Fitting an antibody Fv to a bacterial carrier domain

The chemical problem at this site was to cover a patch of leucine, valine, isoleucine and methionine side chains while also satisfying the serine, histidine and charged groups around it. Burying nonpolar surface is usually favorable, but a polar group stripped of water needs a new partner. The target was a bacterial carrier domain-containing protein, possibly just one domain of it. Every structure and outcome below reflects a model's prediction of the interface rather than a lab measurement.

Target sequence: MISDKLKKSILKTLELEDWDIRDETTADQIPGWDSLNHVRVIMDVEKAYSVRLKGLEILKLKNIGELQRLVDSKHG

Starting Fv: VH: QVQLQESGPGLVKPSQTLSLTCSFSGFSLSTSGMGVGWIRQPSGKGLEWLAHIDSKDKKYYNPSLKSRLTISKDTSKNQVSLKITSVTAADTAVYFCAHVLLPGILPLYWGQGTLVTVSS VL: DIQMTQSTSSLSASVGDRVTITCRASQSVHAVLNWYQQKPGKAVKLLIYYARYLNSGVPSRFSGSGSGTDYTLTISSLQQEDFATYFCQQTVNLPLTFGQGTKLEIK

Predicted starting complex, target first:
Amino acid sequence: MISDKLKKSILKTLELEDWDIRDETTADQIPGWDSLNHVRVIMDVEKAYSVRLKGLEILKLKNIGELQRLVDSKHG
Amino acid sequence: QVQLQESGPGLVKPSQTLSLTCSFSGFSLSTSGMGVGWIRQPSGKGLEWLAHIDSKDKKYYNPSLKSRLTISKDTSKNQVSLKITSVTAADTAVYFCAHVLLPGILPLYWGQGTLVTVSS
Amino acid sequence: DIQMTQSTSSLSASVGDRVTITCRASQSVHAVLNWYQQKPGKAVKLLIYYARYLNSGVPSRFSGSGSGTDYTLTISSLQQEDFATYFCQQTVNLPLTFGQGTKLEIK
């Protein structure tokens, strides 16, 4: 399940008021998720969770659910 | 393990059309976020992006070459093709294909390249 | 178009040296910048993506940093296998553009 914290971070970076974001949602299904905003989403999530994600972890992400699980694993 | 292999004619005469094929394994262009791109390198020079295509058949071309480029895919064969019309000596280069991750536009895995020489 | 400039075309160094390679963009690329290693006859290898993330299988002696228009690739202790040509690339805007390359040679 996608937390409110992660959803708010993504929506803020993409300048969206709301969007239906589910575990299986992929980046290309969300408006405005281009190459610039891909990097911004990753870095804004790092800032919001006070974590630093590793390169291998980022490349393995298939959907938003995996991003949620990844950030949860850093701070519990 | 992603692998890409370029194939091409080796030698092409000026004004002809250069046709290249990228055959790949380890991923599918039916999968969201997957793409294939083409990059070339003239001898002793820098790298030049030509085009890429994604799983939704969206095509992106270098504007300086767009009128001469056509990229296409055959998802069932795991192949991507590039055609360059009206070639000149300036098109002599090593041509690479690469697996491109989207949306970040990341050329993650590259083929070893194939040399194409444009000569009379 | 965004021009990527690697002001040093060739750099001589010895095994064990700390080496820094620079890349400047003509406008901000917002960390949407990659570093590649190229050796003759080999496939181009992605080292660092999005300015600072280390690609799988790349030794930890490689690191990337920078923001805005100015980026660096650092090799903390140069190894024999690191002699190659290094390119930066931006993917923030089309056309995607590369730096001219920096050839790292044995001193």
């Amino acid at each position: 399940m996608i937390s409110d914290k992660l959803k708010k971070s993504i929506l803020k970076t993409l300048e969206l008021e709301d969007w239906d974001i589910r575990d299986e949602t992929t980046a290309d299904q969300i408006p405005g998720w281009d190459s610039l905003n891909h990097v911004r989403v990753i870095m804004d999530v790092e800032k919001a969770y006070s974590v630093r994600l590793k390169g291998l972890e980022i490349l393995k992400l298939k959907n938003i659910g995996e991003l949620q699980r990844l950030v949860d694993s850093k701070h519990g | 393990q992603v692998q890409l292999q370029e194939s091409g004619p080796g030698l092409v005469k000026p004004s002809q059309t250069l046709s290249l094929t990228c055959s790949f394994s380890g991923f599918s262009l039916s999968t969201s976020g997957m793409g294939v791109g083409w990059i070339r390198q003239p001898s002793g020079k820098g790298l030049e992006w030509l085009a890429h295509i994604d799983s939704k058949d969206k095509k992106y071309y270098n504007p300086s070459l767009k009128s001469r480029l056509t990229i296409s895919k055959d998802t069932s064969k795991n192949q991507v093709s590039l055609k360059i019309t009206s070639v000149t000596a300036a098109d002599t280069a090593v041509y690479f294909c690469a697996h491109v991750l989207l949306p970040g536009i990341l050329p993650l895995y590259w083929g070893q390249g194939t040399l194409v020489t444009v000569s009379s | 178009d965004i021009q990527m400039t690697q002001s040093t075309s060739s750099l001589s160094a010895s095994v064990g040296d700390r080496v820094t390679i620079t890349c400047r963009a003509s406008q901000s690329v917002h960390a949407v910048l990659n570093w590649y290693q190229q050796k003759p006859g080999k496939a181009v290898k992605l080292l660092i993506y999005y300015a600072r993330y280390l690609n799988s299988g790349v030794p930890s002696r490689f690191s990337g940093s920078g923001s805005g228009t100015d980026y660096t690739l650092t090799i903390s202790s140069l190894q024999q296998e690191d002699f190659a040509t290094y390119f930066c690339q931006q993917t923030v805007n089309l056309p995607l553009t590369f730096g001219q390359g920096t050839k790292l040679e044995i001193k």

Numbering is sequential along each chain rather than by an antibody scheme. Each candidate was built from, and compared with, the best design so far, called the reference.

The first candidate changed VL arginine 52 to methionine in CDR-L2. The arginine formed a salt bridge with target Glu46 while lying against the like-charged target Arg52. Per the model, this mutation probably impaired recognition. Methionine only grazed target Met43 and Arg52, which suggested that relieving the repulsion did not repay the lost salt bridge.

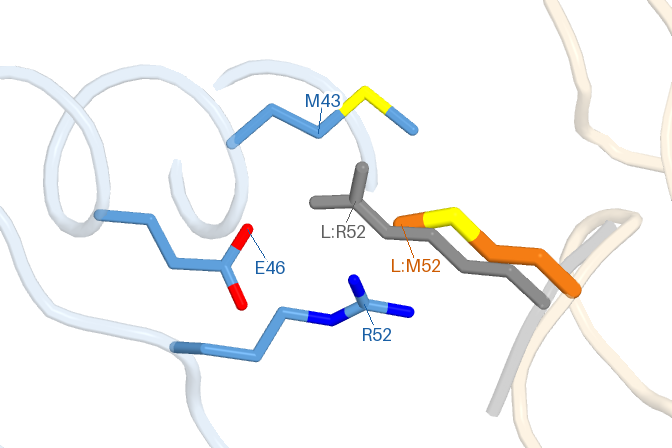
VL arginine 52 (gray) to methionine (orange), with target Met43, Glu46 and Arg52 (blue). Here and below, any dashes link polar atoms that lie close in one sampled model; the text goes by what most predictions agree on, which may be fewer bonds.

Next came VH isoleucine 105 to glutamine in CDR-H3, where the isoleucine rested against target Ser35. Relative to the reference, predicted binding was about the same, so isoleucine stayed. Glutamine made only faint contact with that serine, but VH Gly104 gained a backbone hydrogen bond to it, perhaps an even trade.

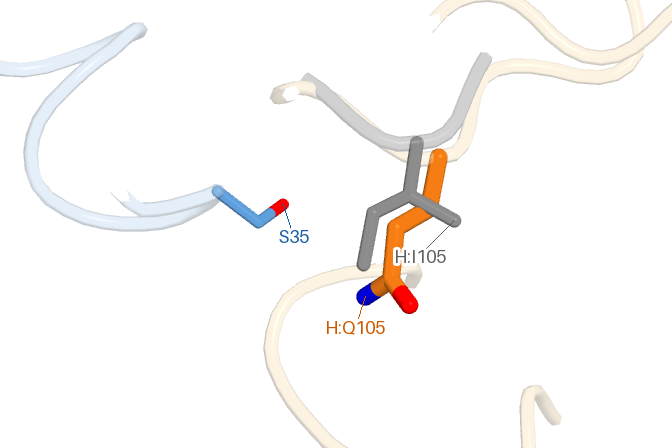
VH isoleucine 105 to glutamine, with target Ser35.

In the same loop, VH proline 103 to leucine replaced a residue that nestled against target Ala27, Trp33 and His38 and shared a backbone-to-backbone hydrogen bond with target Ser35. This variant was expected to bind less avidly than the reference. Leucine kept the packing but not the hydrogen bond, while VH Ser32 lost its bond to target Asp28 and VH Ile105 came off target Ser35. Proline's constrained backbone may have been holding the loop in shape.

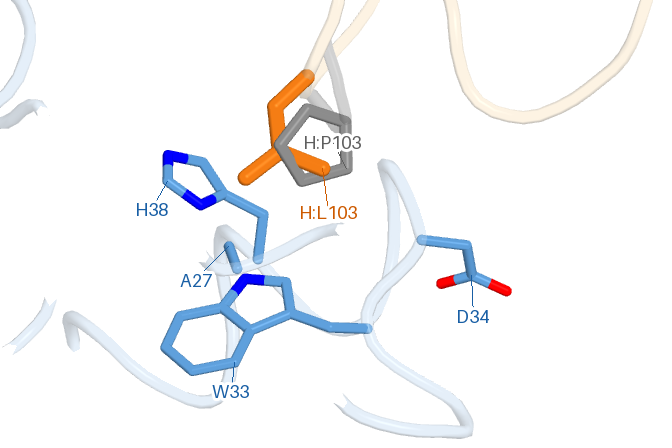
VH proline 103 to leucine, with target Ala27, Trp33, Asp34 and His38.

In CDR-L1, VL valine 32 to isoleucine enlarged a side chain seated against target Leu36 and Val39. The model suggested that this severely hindered recognition. It could not place the complex with confidence, so there were no new contacts to interpret. Possibly the spot had no room for an extra carbon.

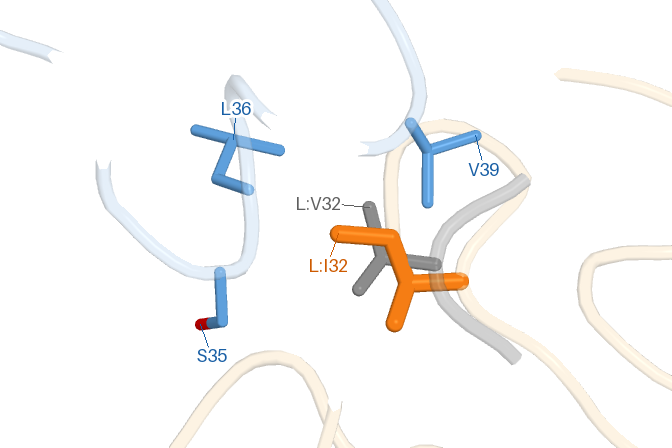
VL valine 32 to isoleucine, with target Ser35, Leu36 and Val39.

Another candidate took VL leucine 54 to phenylalanine in CDR-L2, where the leucine only skirted target Gly55 and Leu56. In this model, the mutation appeared to leave the Fv better at binding, and the candidate became the reference. Phenylalanine was just as peripheral, so the contacts did not explain the gain. An indirect effect on the loop was one possibility.

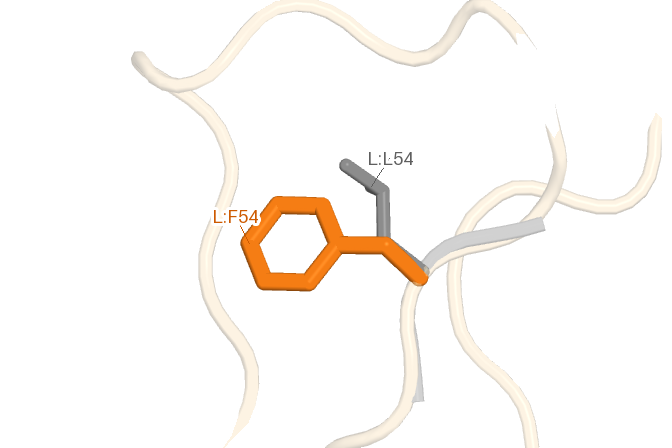
VL leucine 54 to phenylalanine, with no target residue near enough to be drawn.

Back in CDR-H3, VH leucine 108 to phenylalanine altered a contact with target Leu59. Per the model, this probably impaired recognition badly. The ring still met that leucine, but VL Tyr53 lost its packing against target Ile42 and Glu46, and VL Val92 lost target Leu36. The added bulk may have shifted how VL sat on the target.

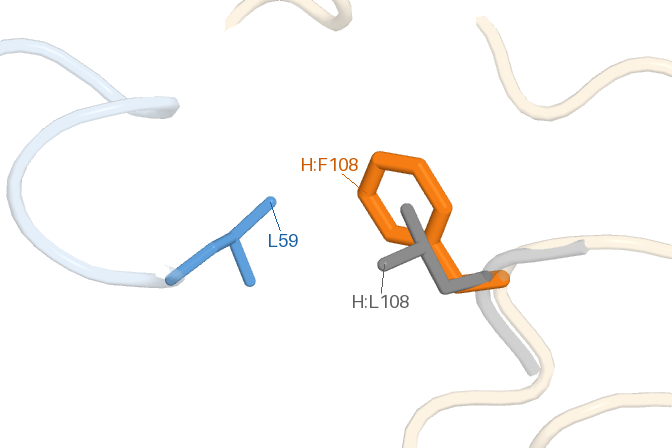
VH leucine 108 to phenylalanine, with target Leu59.

In the framework beside CDR-L2, VL tyrosine 49 to phenylalanine removed a hydroxyl. The tyrosine hydrogen-bonded to the backbone of target Gly55 and lay against that glycine and target Leu59. Relative to the reference, this candidate was predicted to bind far better, and it took over, carrying VL Phe54 with it. The ring gave up the hydrogen bond, kept its packing and also reached target Ile58. Presumably the hydroxyl had earned less than it cost to bury, or had held the ring away from a better nonpolar fit.

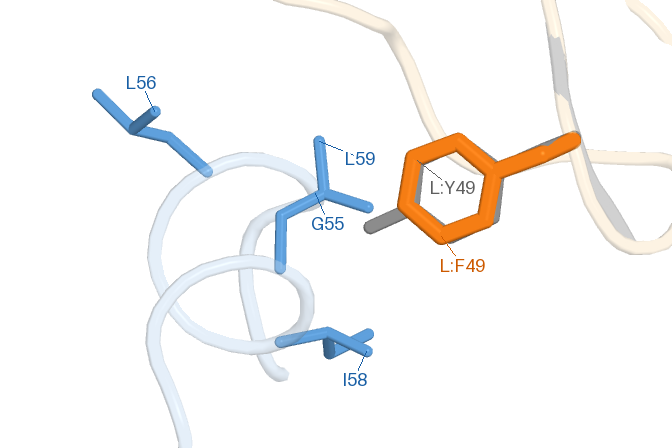
VL tyrosine 49 to phenylalanine, with target Gly55, Leu56, Ile58 and Leu59.

VH proline 103 to arginine revisited the residue that touched target Ala27, Trp33 and His38 and bonded to the backbone of target Ser35. The variant was expected to bind far less avidly than the reference. Arginine kept target Ala27 and His38 but lost Trp33 and the backbone bond, although VH Gly104 picked up a bond to the serine. As with leucine, a larger, more flexible residue seemed a poor substitute for the compact ring.

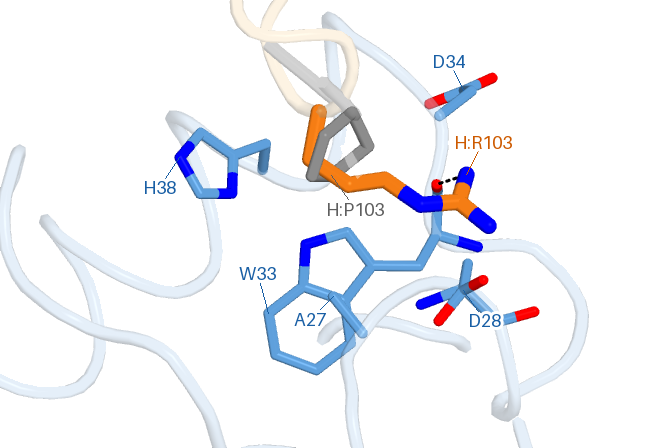
VH proline 103 to arginine, with target Ala27, Asp28, Trp33, Asp34 and His38.

VL phenylalanine 49 to methionine exchanged the ring lying on target Gly55, Ile58 and Leu59 for an unbranched chain. The model suggested that this greatly hindered recognition. Methionine touched the same residues, but VL Tyr50 lost target Ile42 while VL Tyr53 gained target Leu53. The flat, rigid ring may have helped position the neighboring tyrosines on the target.

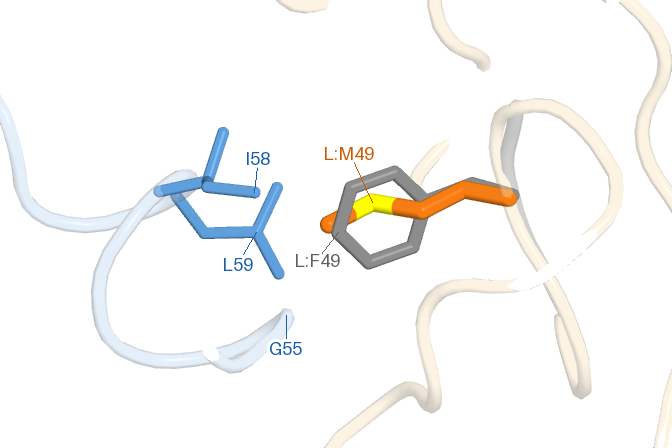
VL phenylalanine 49 to methionine, with target Gly55, Ile58 and Leu59.

VL arginine 52 to tryptophan again replaced the side chain that paired with target Glu46 beside target Arg52. In this model, it appeared to leave the Fv no better or worse at binding, and arginine stayed. Tryptophan had no salt bridge but settled against target Met43. Its broad ring plausibly supplied compensating packing that methionine at this position had not.

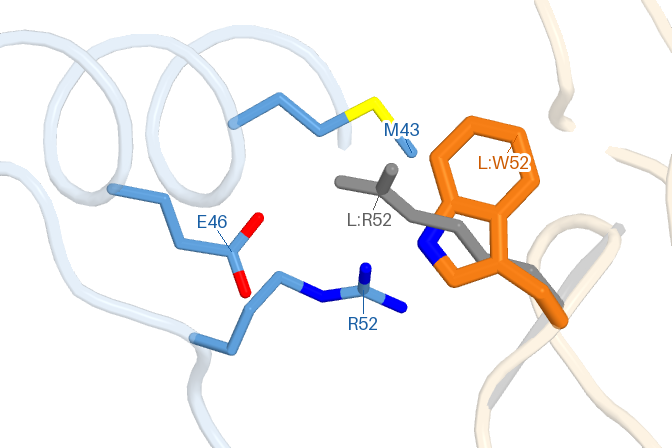
VL arginine 52 to tryptophan, with target Met43, Glu46 and Arg52.

In CDR-H3, VH leucine 101 to arginine changed a residue that merely brushed target Leu59. Per the model, recognition was probably unchanged, and the reference stood. Arginine hydrogen-bonded to the backbone of target Leu59, while VL Phe49 lost touch with target Ile58. The effects may have canceled, or both may have been small.

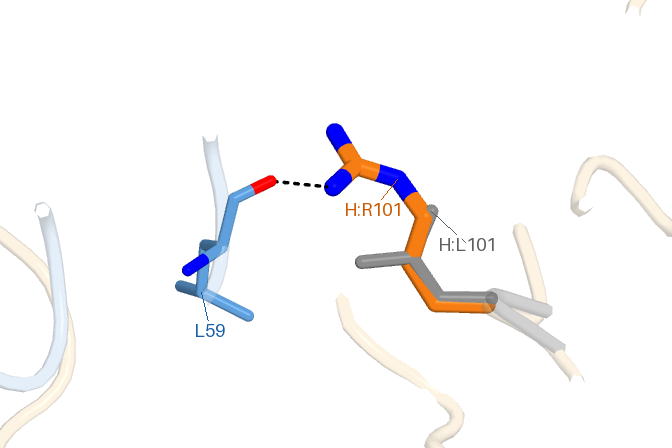
VH leucine 101 to arginine, with target Leu59.

VL phenylalanine 49 to valine put a short, branched side chain where the ring covered target Gly55, Ile58 and Leu59. This variant was predicted to bind much less avidly than the reference. Valine reached only target Leu59. VL Tyr53 gained target Leu53, but VL Tyr50 lost target Ile42 and VH Pro103 lost its bond to target Ser35, suggesting that underfilling this spot disturbed both chains' fit.

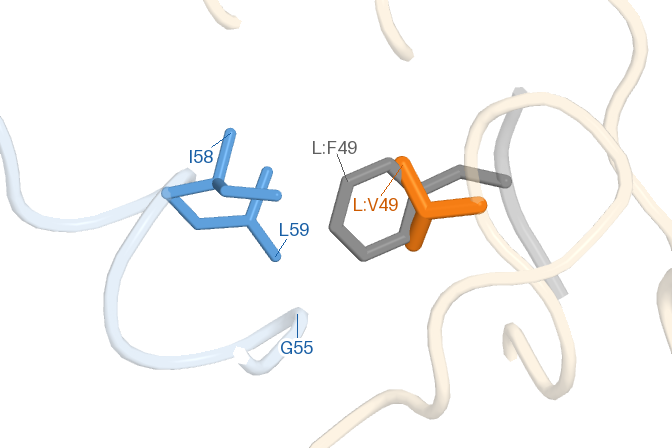
VL phenylalanine 49 to valine, with target Gly55, Ile58 and Leu59.

VH leucine 108 to proline changed a residue that, in the current reference, only grazed target Leu59. The model suggested that this hindered recognition. Proline made no consistent target contact, and VH Pro103 gained packing on target Asp34 but lost its bond to target Ser35. Restricting the backbone here probably reshaped CDR-H3.

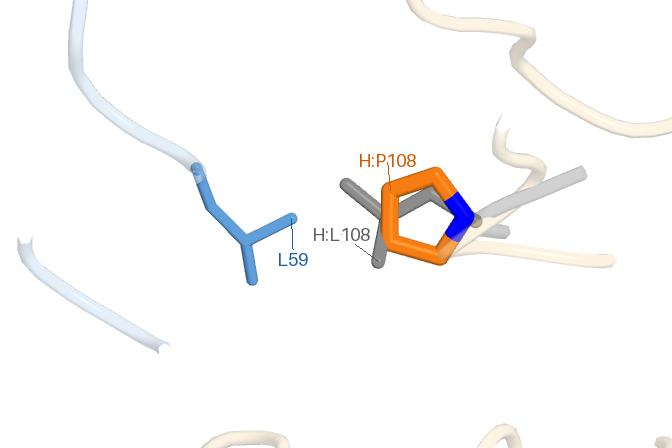
VH leucine 108 to proline, with target Leu59.

VH isoleucine 105 to glutamine then recurred on the updated reference, where isoleucine still lay against target Ser35. Relative to that reference, computed binding was about the same, and the mutation was not kept. Glutamine maintained the contact, and the backbone hydrogen bond to that serine passed from VH Pro103 to Gly104, apparently an adequate replacement here.

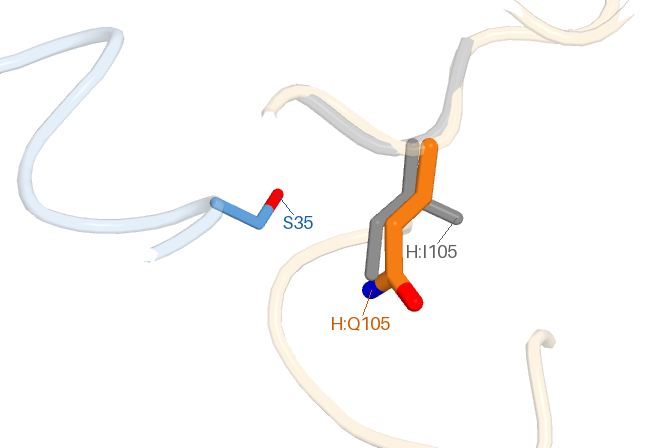
VH isoleucine 105 to glutamine, with target Ser35.

VL phenylalanine 49 to leucine placed another aliphatic side chain where the ring met target Gly55, Ile58 and Leu59. In this model, it appeared to leave the Fv far worse at binding. Leucine held only target Leu59. VL Tyr50 again lost target Ile42, VL Tyr53 gained target Leu53, and the bond to target Ser35 moved from VH Pro103 to Gly104. Together with methionine and valine, this implied that the position needed an aromatic shape as well as hydrophobicity.

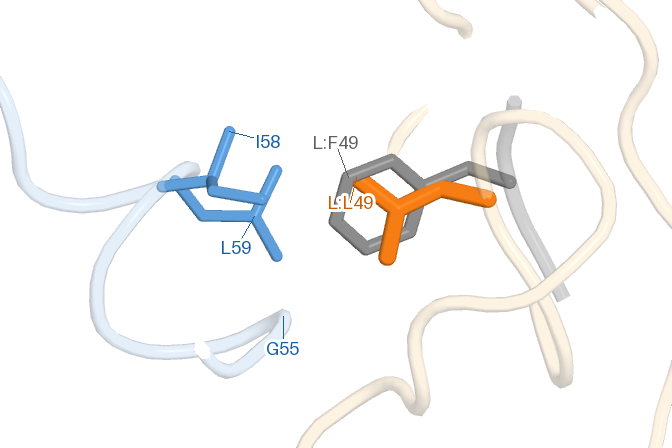
VL phenylalanine 49 to leucine, with target Gly55, Ile58 and Leu59.

The best design overall carried VL leucine 54 to phenylalanine and VL tyrosine 49 to phenylalanine. It was predicted to bind far better than the starting Fv, with a confidently modelled interface.

Final Fv: VH: QVQLQESGPGLVKPSQTLSLTCSFSGFSLSTSGMGVGWIRQPSGKGLEWLAHIDSKDKKYYNPSLKSRLTISKDTSKNQVSLKITSVTAADTAVYFCAHVLLPGILPLYWGQGTLVTVSS VL: DIQMTQSTSSLSASVGDRVTITCRASQSVHAVLNWYQQKPGKAVKLLIFYARYFNSGVPSRFSGSGSGTDYTLTISSLQQEDFATYFCQQTVNLPLTFGQGTKLEIK

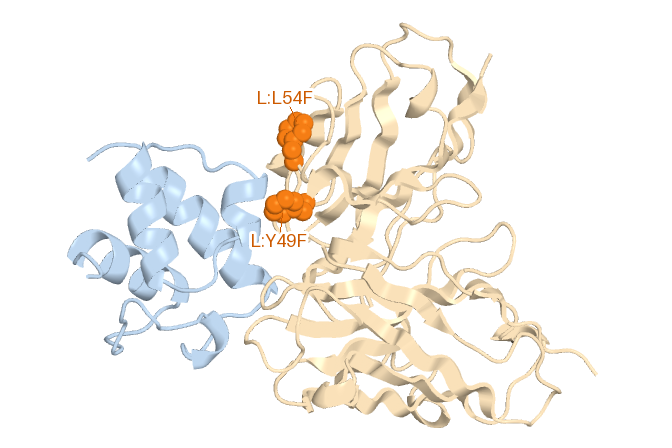
The whole final complex, with the target pale blue, the Fv pale orange and the side chains that differ from the start as orange spheres.

For this target, the predictions favored an aromatic ring without a hydroxyl at VL position 49, covering target Gly55, Ile58 and Leu59, and phenylalanine at VL position 54 for reasons the contacts left open. They favored keeping the small VL Val32 against target Leu36 and Val39, and the rigid VH Pro103 against target Ala27, Trp33 and His38, with a CDR-H3 backbone bond to target Ser35. VL position 52 seemed to need either a salt bridge to target Glu46 or a broad ring on target Met43. VL Tyr50 and Tyr53 on the target's helices, and VH Ser32 and Lys56 at target Asp28, also carried the interface but were never varied.

Polar substitutions at VH positions 101 and 105 were tolerated without predicted gain. The changes to avoid, by these predictions, were aliphatic side chains at VL position 49, extra bulk at VL position 32, flexible replacements for VH Pro103, and phenylalanine or proline in place of VH Leu108.